# Side-chain replacements in a minibinder against a DUF2147 protein

The target is a DUF2147 domain-containing protein from Sphingomonadales, possibly a single domain of it: MRHRRAIYAFAALAMVNGIAADARSSADQRQIAQLDLSGSWQQADGDVLHFTQDGTSLTSRYRERSANNDADDIDFTATIHGNLVYGAHRAPFSRAMQKKCALQIWVGMGLTLNEGGTELRGFRGDRIVDPESCNVTDSAPVAVVYTRIADSATAQ

The starting design is a 92-residue minibinder: MKLSAKERAAVRKILEFSAFNAIAEIVEGDEKGKKVFKRKIKSLASYYGVSEEEIKEMAKDVLENGEKLRKDVEKFGVTPEEIDAAIEKILS

This is the structural model for those sequences.
């Protein structure tokens, strides 16, 4: 019974939020209306991403070319619900592996935004690929961290 | 806690693939290859509920003694010298 209430709180806690929202300060409403995750973010590995938010949709794209991607390749696509961001993340592979095996693999992802709106932290799935056979099997989930940065943090 | 024999075989396959990707990334000049590999070690330890040291020991063995790993990387046109240098970066 109590666990059902916790799950319901993520989907739509209208009964509690409705009562609290009527009495709440306008600061919370302004933050929600002004909260926009669009902009530059950096992974813990150093990659810089461009986030684009459209309503509850969020897309992350690589700012620059690296061993695993070309510029503007999709890093993830996701849905935003409150502080929860969930969707599909690209499983990163070297360009050599991607070319040899013709791979584009998507894995599930779930992230939580911190209170300051500056950090997304959570997990994504992962896959392994045999470089000779190109067979794909499951791997352990991987921790993911994104930190908001200034739009000029990289050379453009 | 320790990995079972079945779990050790599964972890070794994951480490071989992770090492392959890390070497390829380093050879292509992406210095992140070391960080990505180290993060995978931590994720495996957390997922299986074992010490990082157990996973690190397996990872070192894969990098230093992995005949399949070396053959796989060489098939992508990486020279033995490049492989050795990349492995040294990962282990340093």
């Amino acid at each position: 019974m109590r666990h059902r209430r916790a799950i319901y709180a993520f989907a739509a806690l209208a009964m509690v939020n409705g009562i609290a929202a009527d009495a709440r300060s306008s600061a919370d409403q302004r933050q929600i209306a002004q909260l926009d995750l669009s902009g530059s973010w950096q992974q813990a590995d150093g990659d810089v991403l461009h986030f684009t938010q459209d309503g509850t949709s969020l897309t992350s794209r690589y700012r620059e070319r690296s061993a695993n991607n070309d510029a503007d390749d999709i890093d993830f696509t996701a849905t935003i619900h409150g502080n929860l961001v969930y969707g599909a993340h690209r499983a990163p592979f070297s360009r050599a592996m991607q070319k040899k095996c013709a791979l584009q693999i998507w894995v599930g992802m779930g992230l939580t935004l911190n209170e300051g709106g500056t950090e997304l932290r959570g997990f994504r799935g992962d896959r392994i690929v045999d470089p000779e056979s190109c067979n794909v099997t499951d791997s352990a989930p991987v921790a993911v961290v994104y930190t908001r940065i200034a739009d000029s943090a990289t050379a453009q | 806690m320790k990995l079972s024999a079945k779990e050790r075989a599964a972890v070794r396959k994951i480490l071989e693939f992770s090492a392959f990707n890390a070497i390829a990334e380093i050879v292509e000049g992406d210095e992140k290859g070391k960080k990505v590999f180290k993060r995978k070690i931590k994720s495996l330890a957390s997922y299986y509920g074992v010490s990082e040291e157990e996973i690190k020991e397996m990872a070192k063995d894969v990098l230093e003694n992995g005949e399949k790993l070396r053959k796989d990387v060489e098939k992508f046109g990486v020279t033995p010298e490049e492989i050795d240098a990349a492995i040294e970066k990962i282990l340093s």

The site on the target combines an acidic patch at Asp45 and Asp47, a polar loop from Ser66 to Asn69, and a partly hydrophobic surface around Phe93, Met97, Ile128 and Pro131. It also includes Asp126 and the loop from Ser139 to Ala143. The binder meets it mainly through helices 1, 2 and 4.

All structures and effects described here are model predictions, untested by experiment. Each variant is made from the best design so far, called the template, and compared with it.

## F20L

Binder Phe20, in helix 1, rests against target Met97 and Pro131. With leucine there, the variant underperforms in silico and has no reliable pose. The smaller side chain may supply too little packing in this particular template.

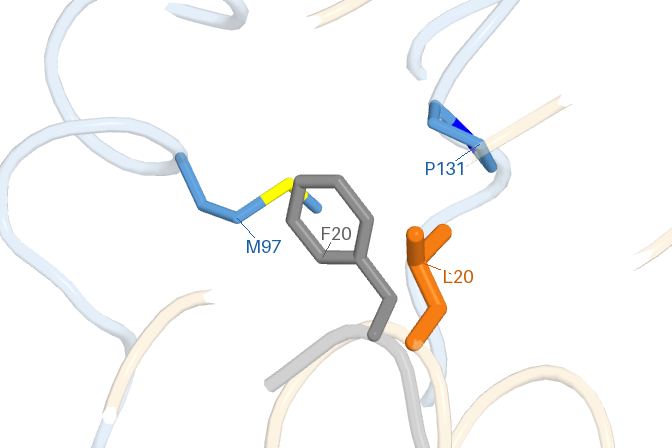
F20L beside target Met97 and Pro131, with the old side chain gray, the new one orange and target residues blue. In every panel, a dashed line is a polar contact in that particular model; the text counts only contacts that most of the models share.

## E28L/K32L

Binder Glu28 forms a salt bridge with target Arg95, while binder Lys32 lies against target Asp45 and pairs with Asp47. The two leucines are predicted to weaken binding greatly. No dependable complex emerges, plausibly because two charge pairs disappear at once.

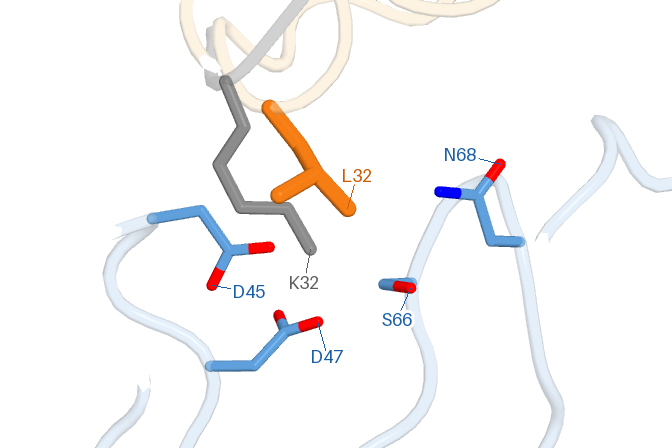
K32L laid onto the template's pose, near target Asp45, Asp47, Ser66 and Asn68.

## E25S/F76D

Binder Glu25 touches target Ala67 and hydrogen-bonds to Asn68. In helix 4, binder Phe76 meets target Ala96, Lys100 and Pro131. This variant underperforms in silico, and its placement is uncertain. A carboxylate probably suits the largely nonpolar patch poorly, although the serine may also contribute.

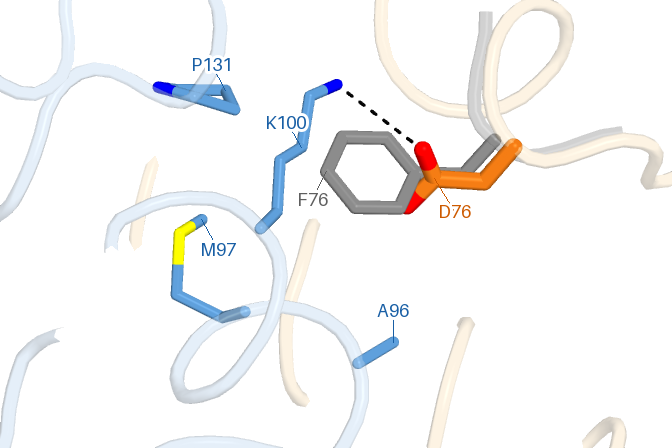
F76D among target Ala96, Met97, Lys100 and Pro131.

## N21Q/E25N/K40R

Binder Asn21 only grazes target Phe93 and Ser94, and binder Glu25 contacts target Ala67 and Asn68. In helix 2, binder Lys40 pairs with target Asp126 and hydrogen-bonds to Ser139 and the Ala140 backbone. Together the replacements are predicted to strengthen binding, and this variant becomes the template.

The longer Gln21 packs against target Phe93 and bonds to the Ser94 backbone, while binder Asn25 keeps the bond to target Asn68. Arg40 retains the lysine's partners, adding a bond to the target's Pro141 backbone and contact with Val142. Greater reach and extra hydrogen-bond donors may explain the gain, but no single replacement can be credited.

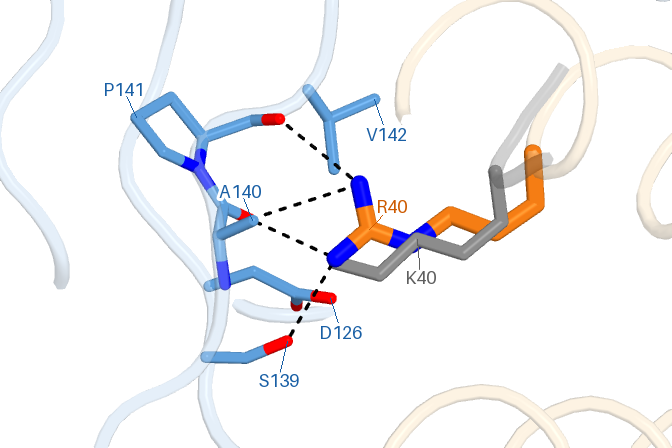
K40R with target Asp126 and Ser139 through Val142.

## F20H/R40M

Binder Phe20 covers target Met97 and Pro131, and binder Arg40 engages target Asp126 and the Ser139 loop. Predicted binding weakens sharply, with no trustworthy pose. Methionine cannot reproduce arginine's polar network, and histidine is less hydrophobic than phenylalanine, so either could be responsible.

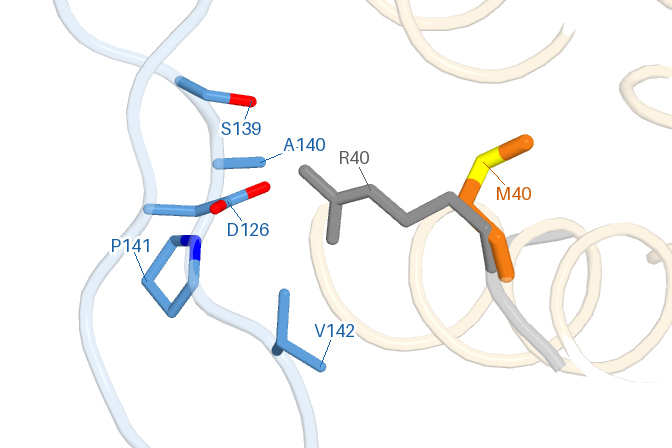
R40M laid onto the template's pose, with target Asp126 and Ser139 through Val142.

## K13V/Q21D

Binder Lys13 makes only glancing contact with target Ile128, whereas binder Gln21 engages target Phe93 and the Ser94 backbone. The variant underperforms by a wide margin in silico and cannot be placed reliably. Short, charged aspartate may fail to reach glutamine's partners, and valine may destabilize the helix.

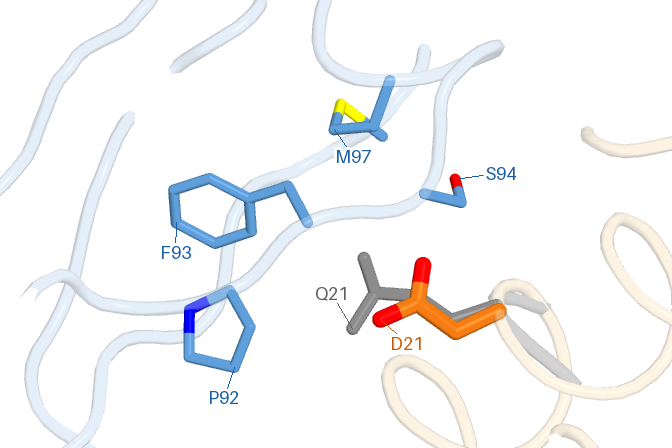
Q21D laid onto the template's pose, near target Phe93, Ser94 and Met97.

## F17M/Q21K/N25S

Binder Phe17 sits against target Phe93, Met97, Ile128 and Val129. Further along helix 1, Gln21 contacts target Phe93 and Ser94, and Asn25 contacts target Ala67 and Asn68. Replacing all three is predicted to weaken binding substantially. With no convincing pose, contacts cannot tell us which change matters.

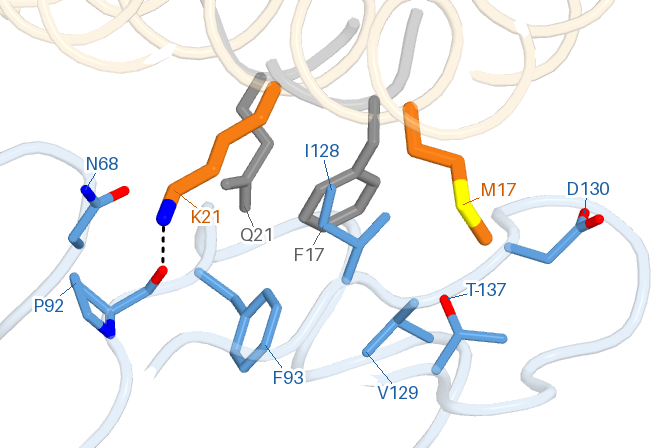
F17M and Q21K, with target residues including Asn68, Phe93, Ile128 and Val129.

## F17N

Here binder Phe17 alone changes, at its place against target Phe93, Met97, Ile128 and Val129. The variant far outperforms the template in silico and takes over that role.

Asn17 still touches target Ile128 and now hydrogen-bonds to the Val129 backbone. Elsewhere, binder Lys32 gains a bond to target Ser66, while binder Asn25 loses its bond to target Asn68. A small amide that satisfies a strand's backbone group seems to suit this spot better than a bulky ring, even one with several hydrophobic neighbors.

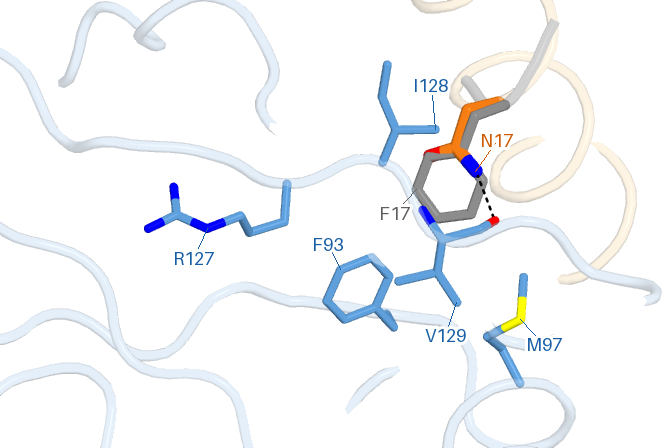
F17N with target Phe93, Met97, Ile128 and Val129.

## K75H

Binder Lys75, in helix 4, forms a salt bridge with target Glu132. Histidine is predicted to weaken binding markedly. It merely brushes target Lys100, and binder Gln21 loses a bond to target Ser94. The likely problem is that the salt bridge goes with nothing substantial in its place.

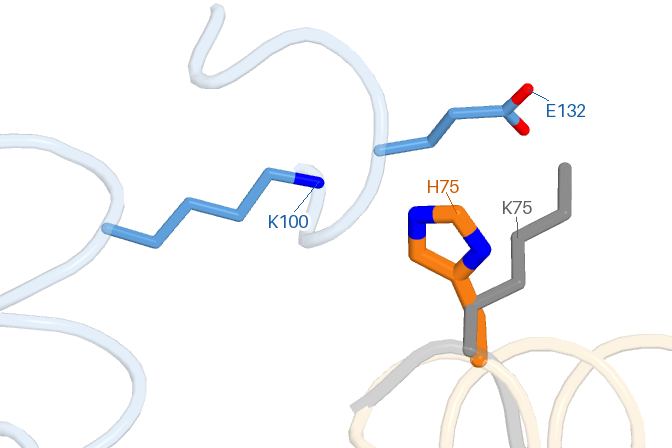
K75H beside target Lys100 and Glu132.

## V36A

In helix 2, binder Val36 leans on target Asp45. The alanine variant underperforms in silico. Ala36 makes no persistent target contact, which suggests that valine's bulk is useful. Elsewhere, the binder regains a hydrogen bond to target Asn68 and loses one to Ser94.

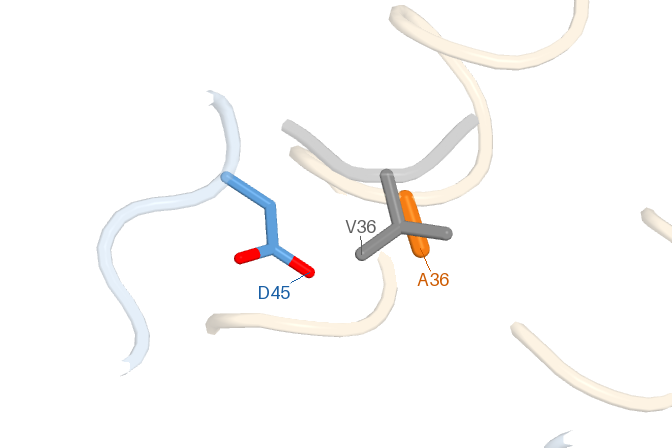
V36A next to target Asp45.

## K35Y

Binder Lys35 also lies against target Asp45. Tyrosine here brings a large predicted weakening of binding. The ring finds no steady partner, and removing a positive charge beside the acidic patch probably adds to the cost.

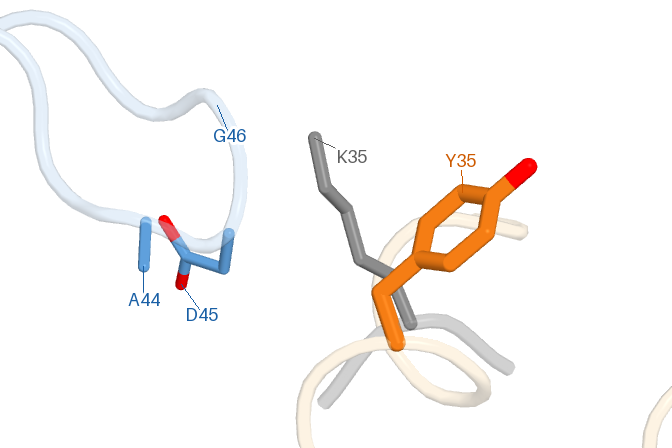
K35Y near target Ala44, Asp45 and Gly46.

## F20L/K75I

Binder Phe20 contacts target Met97 and Pro131, and binder Lys75 pairs with target Glu132. The combination outperforms the template in silico, so both replacements are carried forward.

Leu20 keeps contact with target Pro131, and binder Ile75 packs against target Lys100, Pro131 and Glu132. Binder Gln21 and Phe76 now reach target Met97. Nonpolar packing appears to compensate for the salt bridge. F20L alone underperforms on the starting design, but the template has since changed, so the gain cannot be assigned to K75I alone.

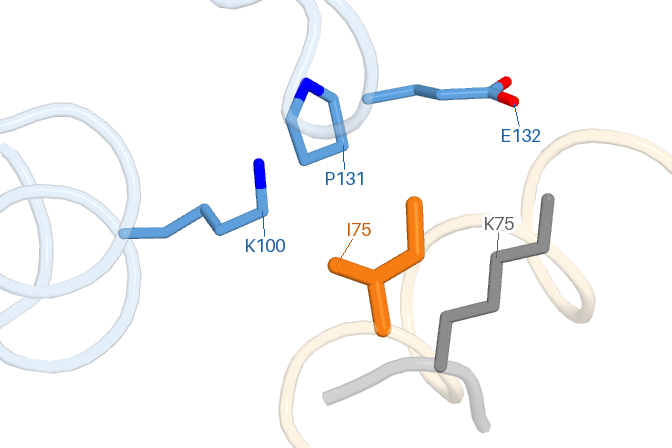
K75I with target Lys100, Pro131 and Glu132.

## K32L/R40W

Binder Lys32 pairs with target Asp47 and bonds to Ser66, while binder Arg40 holds target Asp126 and the Ser139 loop. In silico, this variant underperforms severely and yields no credible pose. Losing both salt bridges and their accompanying hydrogen bonds is a likely cause.

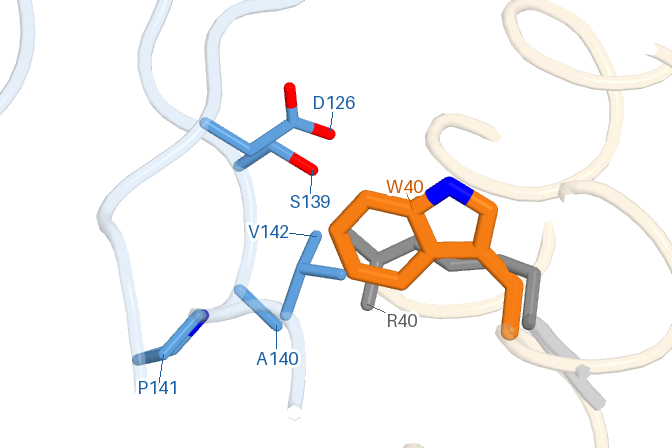
R40W laid onto the template's pose, with target Asp126 and Ser139 through Val142.

## N25D/K35E/D72K

Binder Asn25 touches target Ala67 and bonds to Asn68. Binder Lys35 bonds to the target's Ala44 backbone and touches Asp45, and binder Asp72 rests on target Pro131, near the like-charged Asp130. These replacements are predicted to weaken binding greatly.

Lys72 gains a salt bridge with target Asp130, but the bonds to target Asn68 and Ala44 vanish, and binder Glu35 puts negative charge against target Asp45. Those costs presumably outweigh the new pair.

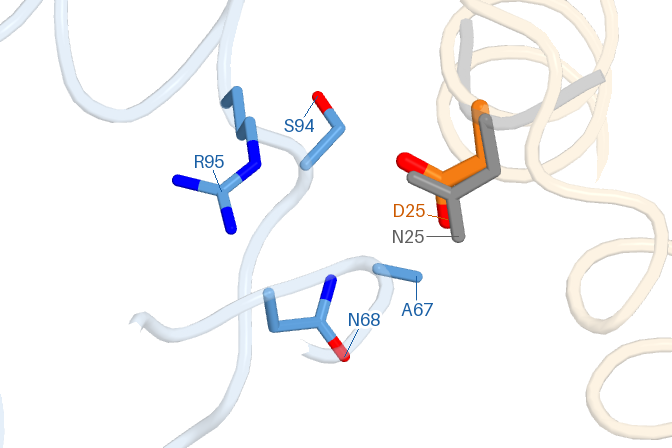
N25D among target Ala67, Asn68, Ser94 and Arg95.

## K32E

Binder Lys32 links to target Asp47 and Ser66. With its charge reversed, the variant underperforms heavily in silico. Glu32 loses both links and touches target Ala67 instead, and binder Asp30 and Arg40 lose hydrogen bonds to the target backbone. Repulsion from the acidic patch may shift the whole binder.

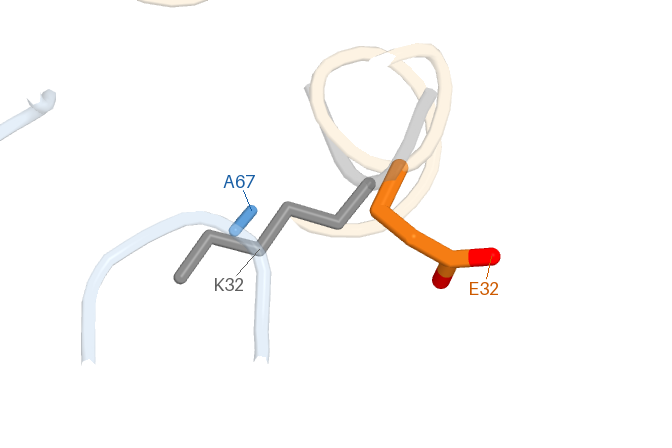
K32E near target Ala67, with the old binder laid onto the new pose.

## The final design and what the target favors

The best design carries F17N/F20L/N21Q/E25N/K40R/K75I and far outperforms the start in silico, with a confidently predicted interface: MKLSAKERAAVRKILENSALQAIANIVEGDEKGKKVFKRRIKSLASYYGVSEEEIKEMAKDVLENGEKLRKDVEIFGVTPEEIDAAIEKILS

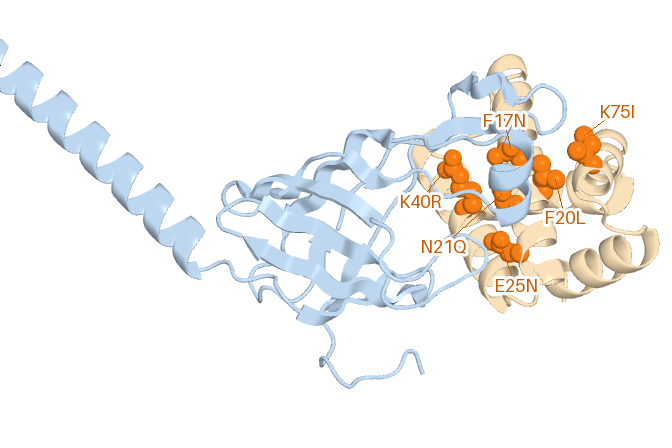
The final complex, with the target pale blue, the binder pale orange and side chains that differ from the start as orange spheres.

On binder helix 2, the predictions favor positive side chains that also donate hydrogen bonds: Lys32 and Lys35 at the target's acidic patch, and Arg40 at target Asp126 and the Ser139 loop. Valine is preferred to alanine at binder position 36.

On helix 1, they favor neutral amides. Asn17, facing the target's Ile128 strand, has the clearest support, while the evidence for binder Gln21 and Asn25 comes from combined replacements. Around target Pro131, the preferred arrangement is nonpolar packing by binder Leu20, Ile75 and Phe76, although leucine at position 20 is supported only in this combination.

The predictions argue against acidic or hydrophobic replacements for binder Lys32, Lys35 and Arg40, and against giving up the salt bridge at position 75 without gaining packing. Variants with aspartate at binder position 21, 25 or 76 also underperform in silico, though each carries other changes.